# Variants of a minibinder against an HxlR family regulator

The starting design is a 68-residue minibinder that lays two helices across a mostly helical surface of its target, an HxlR family transcriptional regulator from Alphaproteobacteria. All structures and binding changes here are computed, not measured.

Target sequence: MLDIKPDPYAALCPSRQIIAVIGDKWSLLIIPLLLDGPMRNAELMRAIEGISQKMLTQTLKRLEDYNLVTRRDYGEVPPRVDYRLSPLGHSLAAVISSLDNWVIENFEDMTRKQSHA

Starting design: MTEEERLKEELFRALKAQIIRFIVDTAFLKKAGFTRKEQVKLLNKIVDDSQKRIERLQEQLAEVRRRQ

On binder helix 1, Leu15, Ile19 and Phe22 cover target Ile19, Ala20, Ile22, Gly23 and Leu28. Its later turns lie along target Leu99 to Phe107. Helix 2 runs from a salt bridge with target Asp36, over target Leu33 and Leu29, to target Lys25, which is surrounded by binder Asn44, Val47, Asp48 and Gln51. Mutations always refer to the binder.

Variant 1. All told, p.Phe28Trp + p.Val40Tyr is predicted to bind more weakly than the starting design. Binder Phe28 originally rests on target Val103 and Phe107, and binder Val40 on target Leu29 and Leu33. With both enlarged, the binder cannot be placed reliably. Crowding is plausible, but neither mutation can be blamed individually. The start remains the running best.

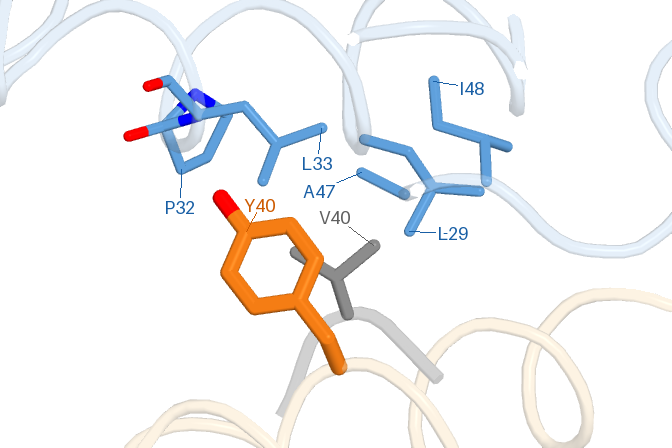
The p.Val40Tyr site with target Leu29, Pro32, Leu33, Ala47 and Ile48, showing the old side chain in gray, the new in orange and the target's residues in blue. Each close-up shows one of several predicted models, with close polar atoms joined by dashes; only those that persist from model to model count as bonds in the text.

Variant 2. With p.Val47Leu in place, the binder is predicted to outbind the running best by a wide margin. Both side chains lie against target Lys25, and the binder gives up a hydrogen bond from its Arg36 to the backbone of target Pro32. Leucine gains no new partner, but its longer reach may fit the lysine's hydrocarbon stem better. Leu47 is carried forward.

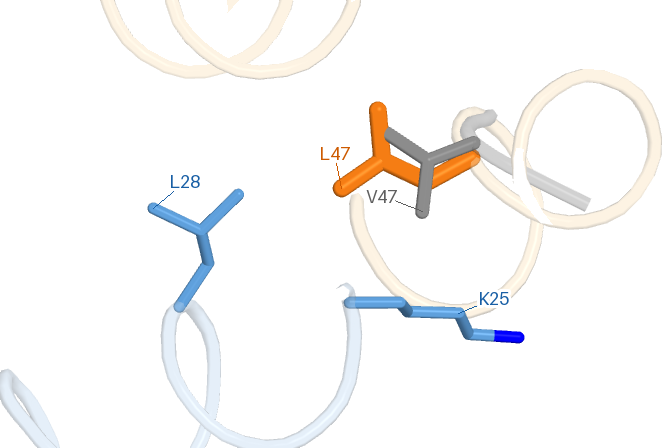
The p.Val47Leu site with target Lys25 and Leu28.

Variant 3. Following p.Phe22His, modelled binding is sharply reduced. The helix 1 phenylalanine sits against target Leu28. Histidine keeps that contact and adds a hydrogen bond to the same residue's backbone, which apparently cannot make up for putting a smaller, more polar ring on a hydrophobic surface. Phe22 stays.

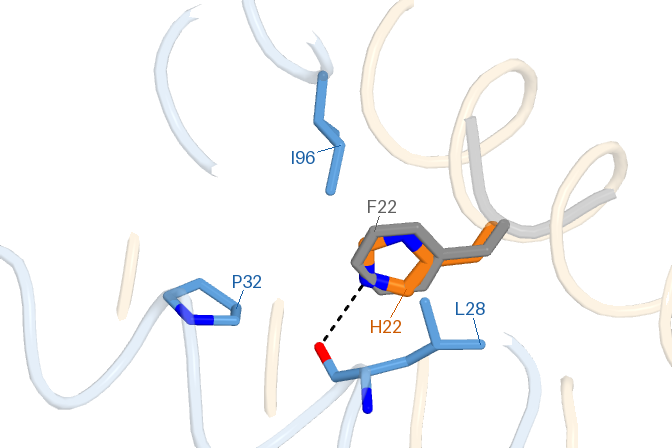
The p.Phe22His site with target Leu28, Pro32 and Ile96.

Variant 4. The p.Ile19Asp variant is expected to bind far more weakly than the running best. Binder Ile19 covers target Ile22 and Gly23, whereas the aspartate version has no dependable placement on the target. The likely cost is burying a charge where a nonpolar side chain used to fit. The mutation is dropped.

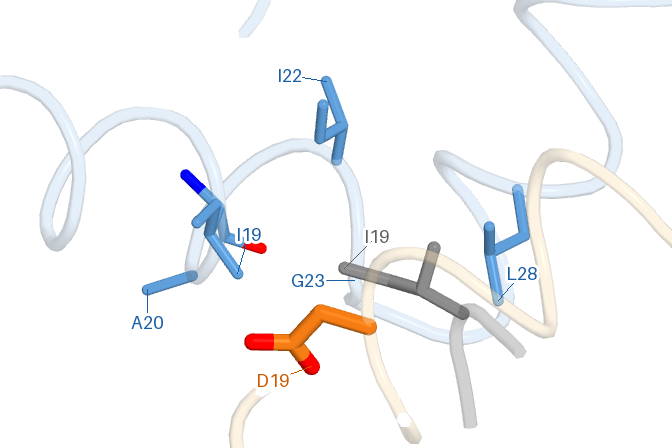
The p.Ile19Asp site with target Ile19, Ala20, Ile22, Gly23 and Leu28.

Variant 5. With p.Ile19Glu + p.Gln51Lys in place, predicted binding falls far short of the running best. Beforehand, binder Ile19 contacts target Ile22 and Gly23, while binder Gln51 hydrogen-bonds to target Asp24 and the Lys25 backbone. The new arrangement is too uncertain to read. Another acid at position 19 echoes variant 4, though a lysine beside target Lys25 could also hurt. Neither is kept.

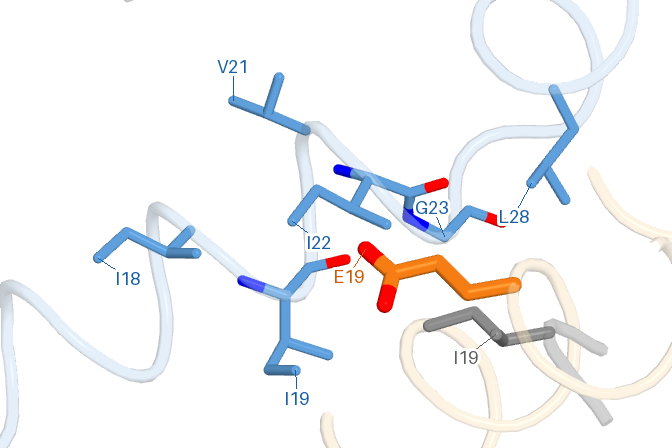
The p.Ile19Glu site, overlaid on the earlier design's pose, with target Ile19, Ile22, Gly23 and Leu28.

Variant 6. Following p.Lys8Glu, computed binding is enhanced. This position, early in helix 1, only grazes target Arg16 with either side chain, so direct contacts do not explain the gain. Removing a positive charge near the arginine may ease repulsion. Glu8 joins Leu47 in the running best.

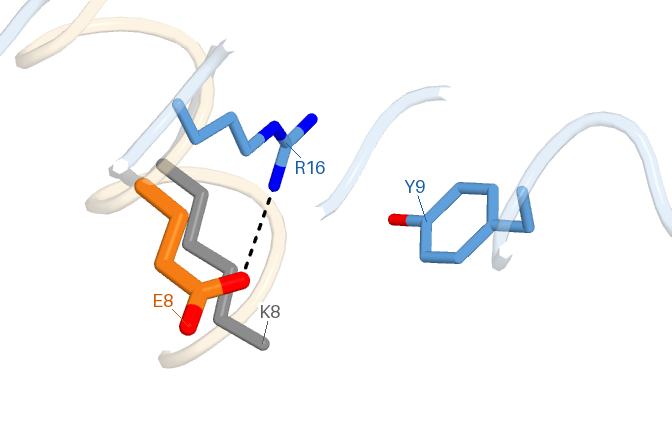
The p.Lys8Glu site with target Tyr9 and Arg16.

Variant 7. Overall, p.Gln18Arg is predicted to bind more weakly. Arginine preserves the glutamine's hydrogen bond to the target Gly23 backbone and its contact with target Lys25, and also reaches target Leu28. Binder Leu47 picks up target Leu28 and Leu29, but binder Asn44 loses packing and a backbone hydrogen bond with target Lys25, and binder Lys30 loses packing against target Asp100. The longer, charged side chain may unsettle the arrangement around that target lysine. Gln18 stays.

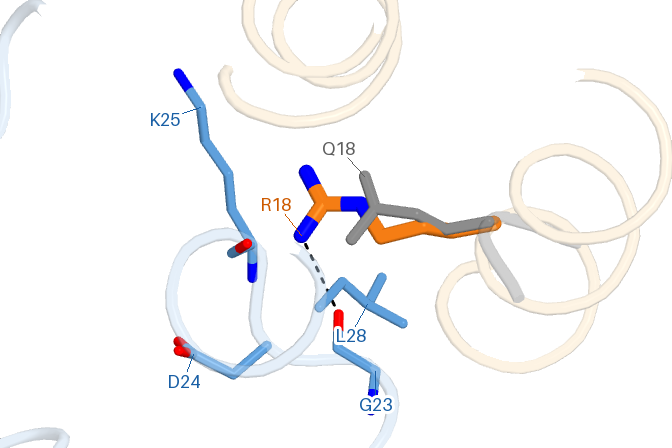
The p.Gln18Arg site with target Gly23, Asp24, Lys25 and Leu28.

Variant 8. With p.Glu8Tyr + p.Lys37Leu in place, the binder is expected to outbind the running best. Where Glu8 skimmed target Arg16, Tyr8 rests on target Tyr9. On helix 2, Leu37 meets target Ala47, whereas the lysine had no lasting partner. Added nonpolar contact may outweigh the loss of binder Glu9's salt bridge to target Arg16, though the gain belongs to the pair. Both are carried forward.

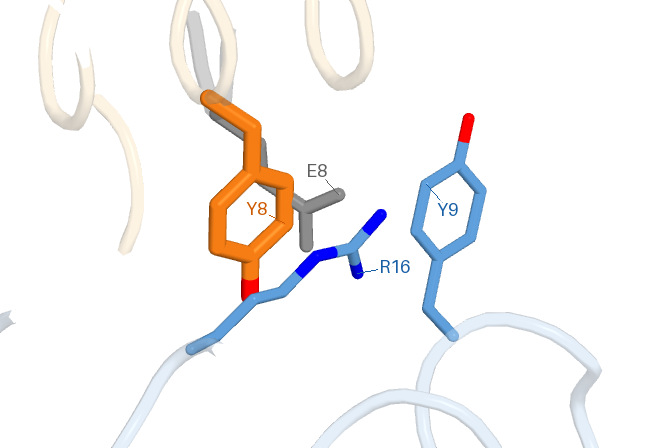
The p.Glu8Tyr site with target Tyr9 and Arg16.

Variant 9. Following p.Val40Phe, modelled binding is reduced. The ring keeps valine's contacts with target Leu29 and Leu33 and extends to target Ala47 and Ile48. Meanwhile, packing is lost between binder Arg36 and target Pro32 and Leu35, and between binder Lys30 and target Asp100. Extra bulk here may push other parts of the binder away, which would also fit the tyrosine in variant 1. Val40 stays.

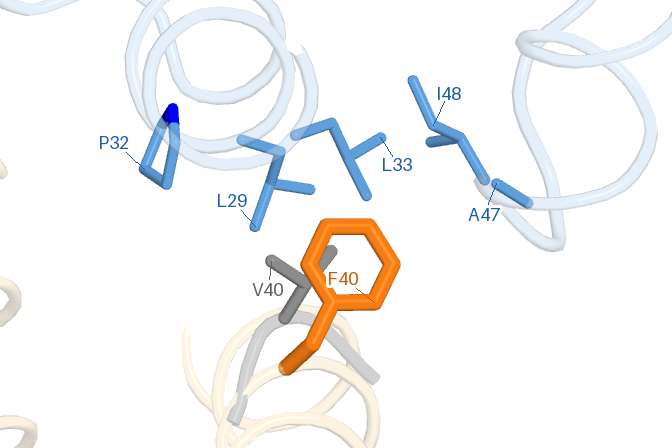
The p.Val40Phe site with target Leu29, Pro32, Leu33, Ala47 and Ile48.

Variant 10. All told, p.Gln18Tyr + p.Arg65Tyr is predicted to bind far more weakly. In the running best, Gln18 hydrogen-bonds to the target Gly23 backbone and leans on target Lys25, while binder Arg65 has no stable contact. The variant yields no trustworthy complex. Position 18 is the likelier cause, given its location and variant 7, but the effects are not separated. Both mutations are dropped.

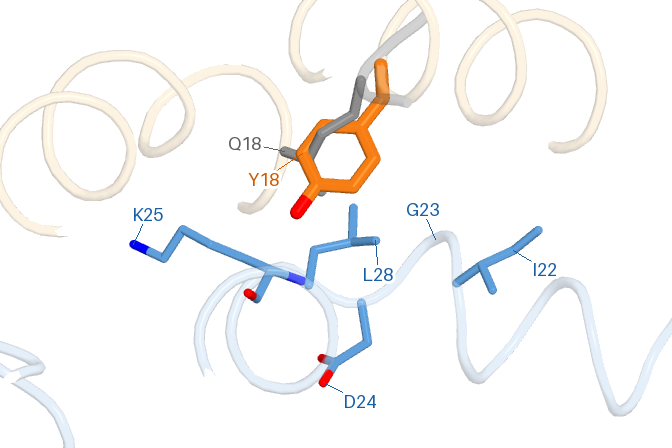
The p.Gln18Tyr site with target Ile22, Gly23, Asp24, Lys25 and Leu28.

Variant 11. With p.Phe28Ala in place, the binder roughly matches the running best in computed binding. Alanine gives up the ring's contact with target Phe107, and binder Ile19 slips off target Ile22. The aromatic contact therefore seems dispensable. With no gain, Phe28 is retained.

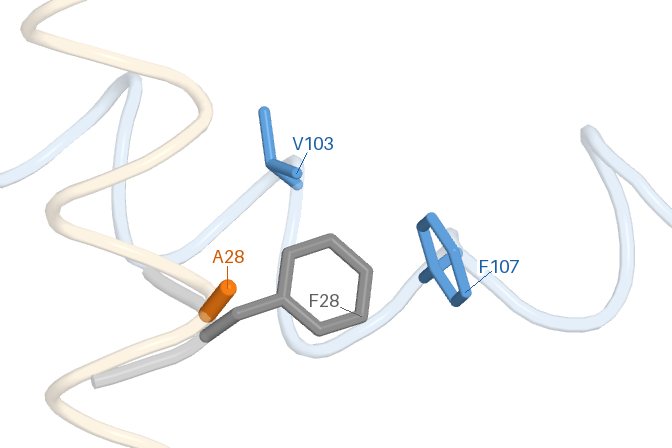
The p.Phe28Ala site with target Val103 and Phe107.

Variant 12. Following p.Leu47Glu, predicted binding is reduced. Glutamate lies against target Lys25 as leucine does, but forms no salt bridge with it, and new contacts from binder Phe22 to target Lys25 and Leu29 do not compensate. Together with variant 2, this suggests that the position rewards nonpolar coverage of the lysine's stem more than an opposite charge. Leu47 stays.

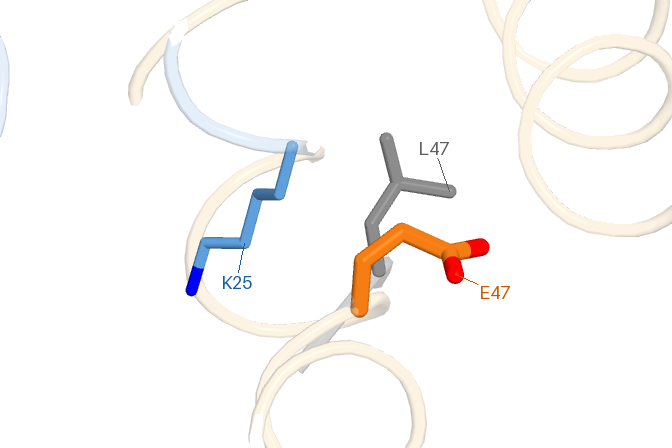
The p.Leu47Glu site with target Lys25.

Variant 13. The p.Lys41Arg variant is expected to bind about as well as the running best. The helix 2 lysine has no regular partner, whereas arginine hydrogen-bonds to the backbone of target Arg46. Binder Lys31 also meets target Phe107. The new bond may do little more than replace one with water. Lys41 is retained.

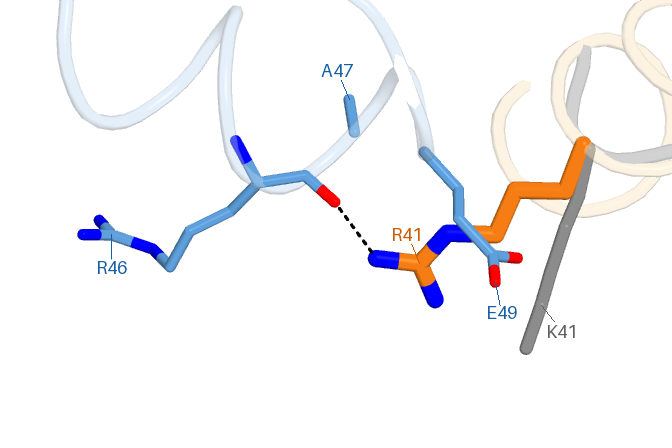
The p.Lys41Arg site with target Arg46, Ala47 and Glu49.

Variant 14. With p.Tyr8Glu + p.Lys41Arg in place, the binder is predicted to roughly match the running best. Position 8 trades contact with target Tyr9 for a salt bridge to target Arg16, and binder Arg41 again reaches the target Arg46 backbone. Since p.Lys41Arg alone is neutral, glutamate and tyrosine look comparable at position 8. That hints at a role for Leu37 in variant 8, without isolating it. The running best stands.

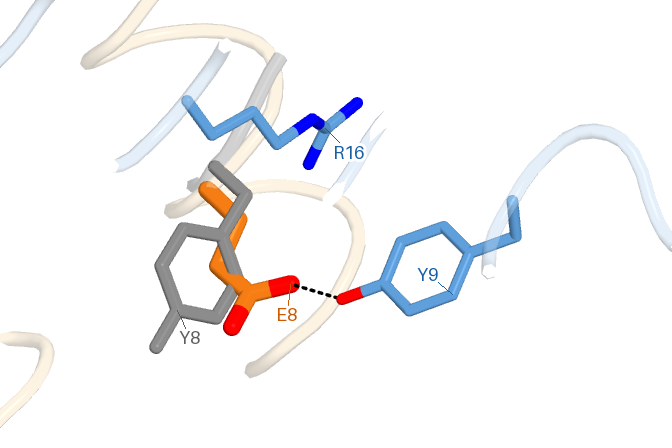
The p.Tyr8Glu site with target Tyr9 and Arg16.

Variant 15. Following p.Lys30Arg, modelled binding is essentially unaltered. Arginine keeps the salt bridge to target Asp100, exchanging lysine's packing against target Asp100 and Ile104 for a hydrogen bond to target Asn101. Either positive side chain seems to serve, and Lys30 stays.

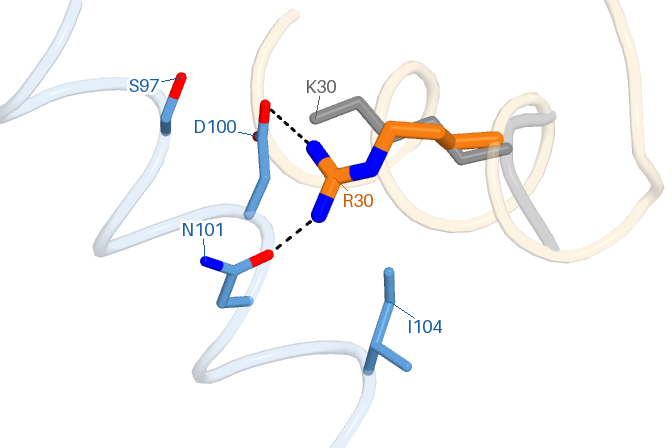
The p.Lys30Arg site with target Ser97, Asp100, Asn101 and Ile104.

Variant 16. On balance, p.Asp48Gln is predicted to bind much like the running best. Aspartate's salt bridge to target Lys25 gives way to a glancing contact, and binder Asn44 stops packing against that lysine. The charge pair apparently adds little, perhaps because water competes for both partners. Asp48 is retained.

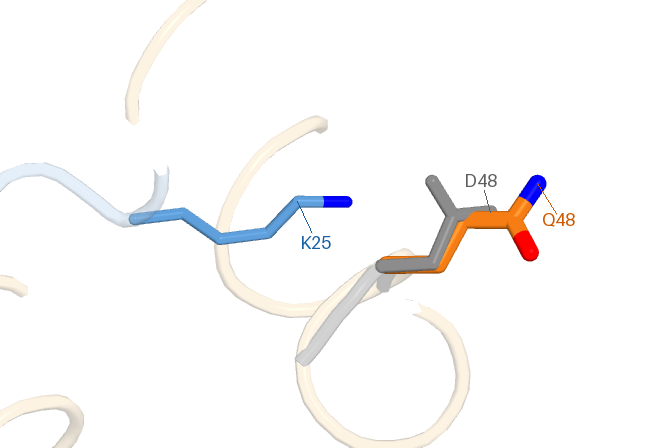
The p.Asp48Gln site with target Lys25.

Variant 17. With p.Asp48Ser in place, computed binding is about level with the running best. Serine only brushes target Lys25, so the salt bridge goes, as does binder Asn44's packing there, while binder Lys31 gains target Phe107. A second neutral replacement, this time a small one, supports the view that the charge is optional. It is not adopted.

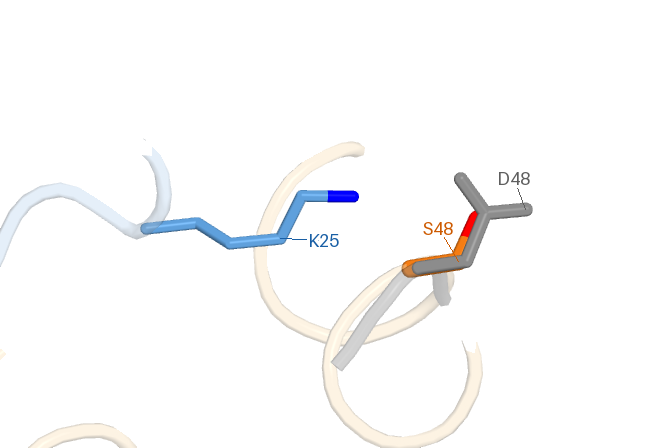
The p.Asp48Ser site with target Lys25.

Variant 18. Following p.Glu55His, predicted binding is essentially unchanged. Glutamate makes marginal contact with target Trp26 and Met55, and histidine has no consistent partner. Binder Glu9 regains its salt bridge to target Arg16 and binder Ile19 touches target Ile19, without net benefit. Position 55 appears peripheral, and Glu55 stays.

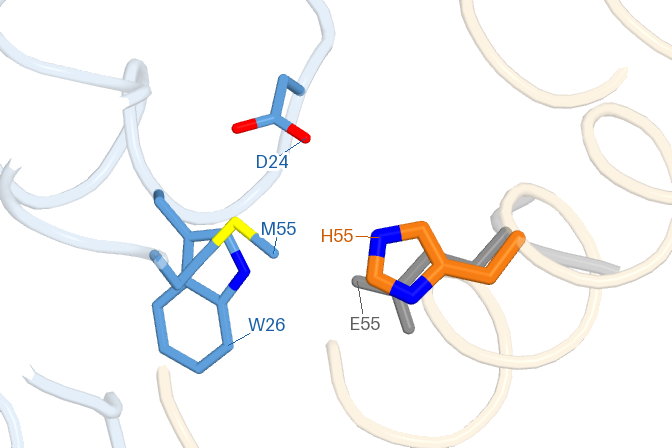
The p.Glu55His site with target Asp24, Trp26 and Met55.

The best design overall is variant 8, which carries p.Lys8Tyr + p.Lys37Leu + p.Val47Leu relative to the start. Its interface is modelled with confidence, and its predicted binding is far stronger than the starting design's.

Final design: MTEEERLYEELFRALKAQIIRFIVDTAFLKKAGFTRLEQVKLLNKILDDSQKRIERLQEQLAEVRRRQ

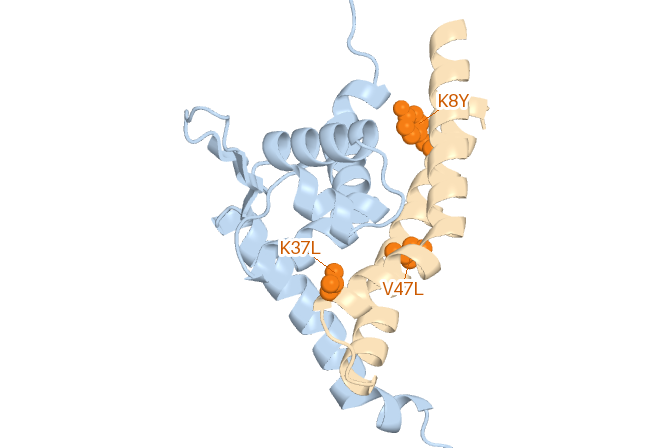
The final complex, with the target in pale blue, the binder in pale orange and the side chains that differ from the start as orange spheres.

Against this target, the predictions favor a nonpolar core of closely fitting side chains: binder Ile19 over target Ile22 and Gly23, binder Phe22 on target Leu28, a compact binder Val40 against target Leu29 and Leu33, and binder Leu47 along target Lys25. Around that core, they favor binder Gln18 at the target Gly23 backbone, and the best design keeps hydrogen bonds from its Asn44 and Gln51 to target Lys25. At the edges, they favor tyrosine or glutamate at binder position 8, accompanied by Leu37.

Binder positions 28, 30, 41, 48 and 55 tolerate the single replacements tried. The predictions argue against acids at binder positions 19 and 47, histidine at 22, bulkier side chains at 18 and 40, and lysine at 8. On this surface, they reward nonpolar fit more than an extra hydrogen bond or salt bridge.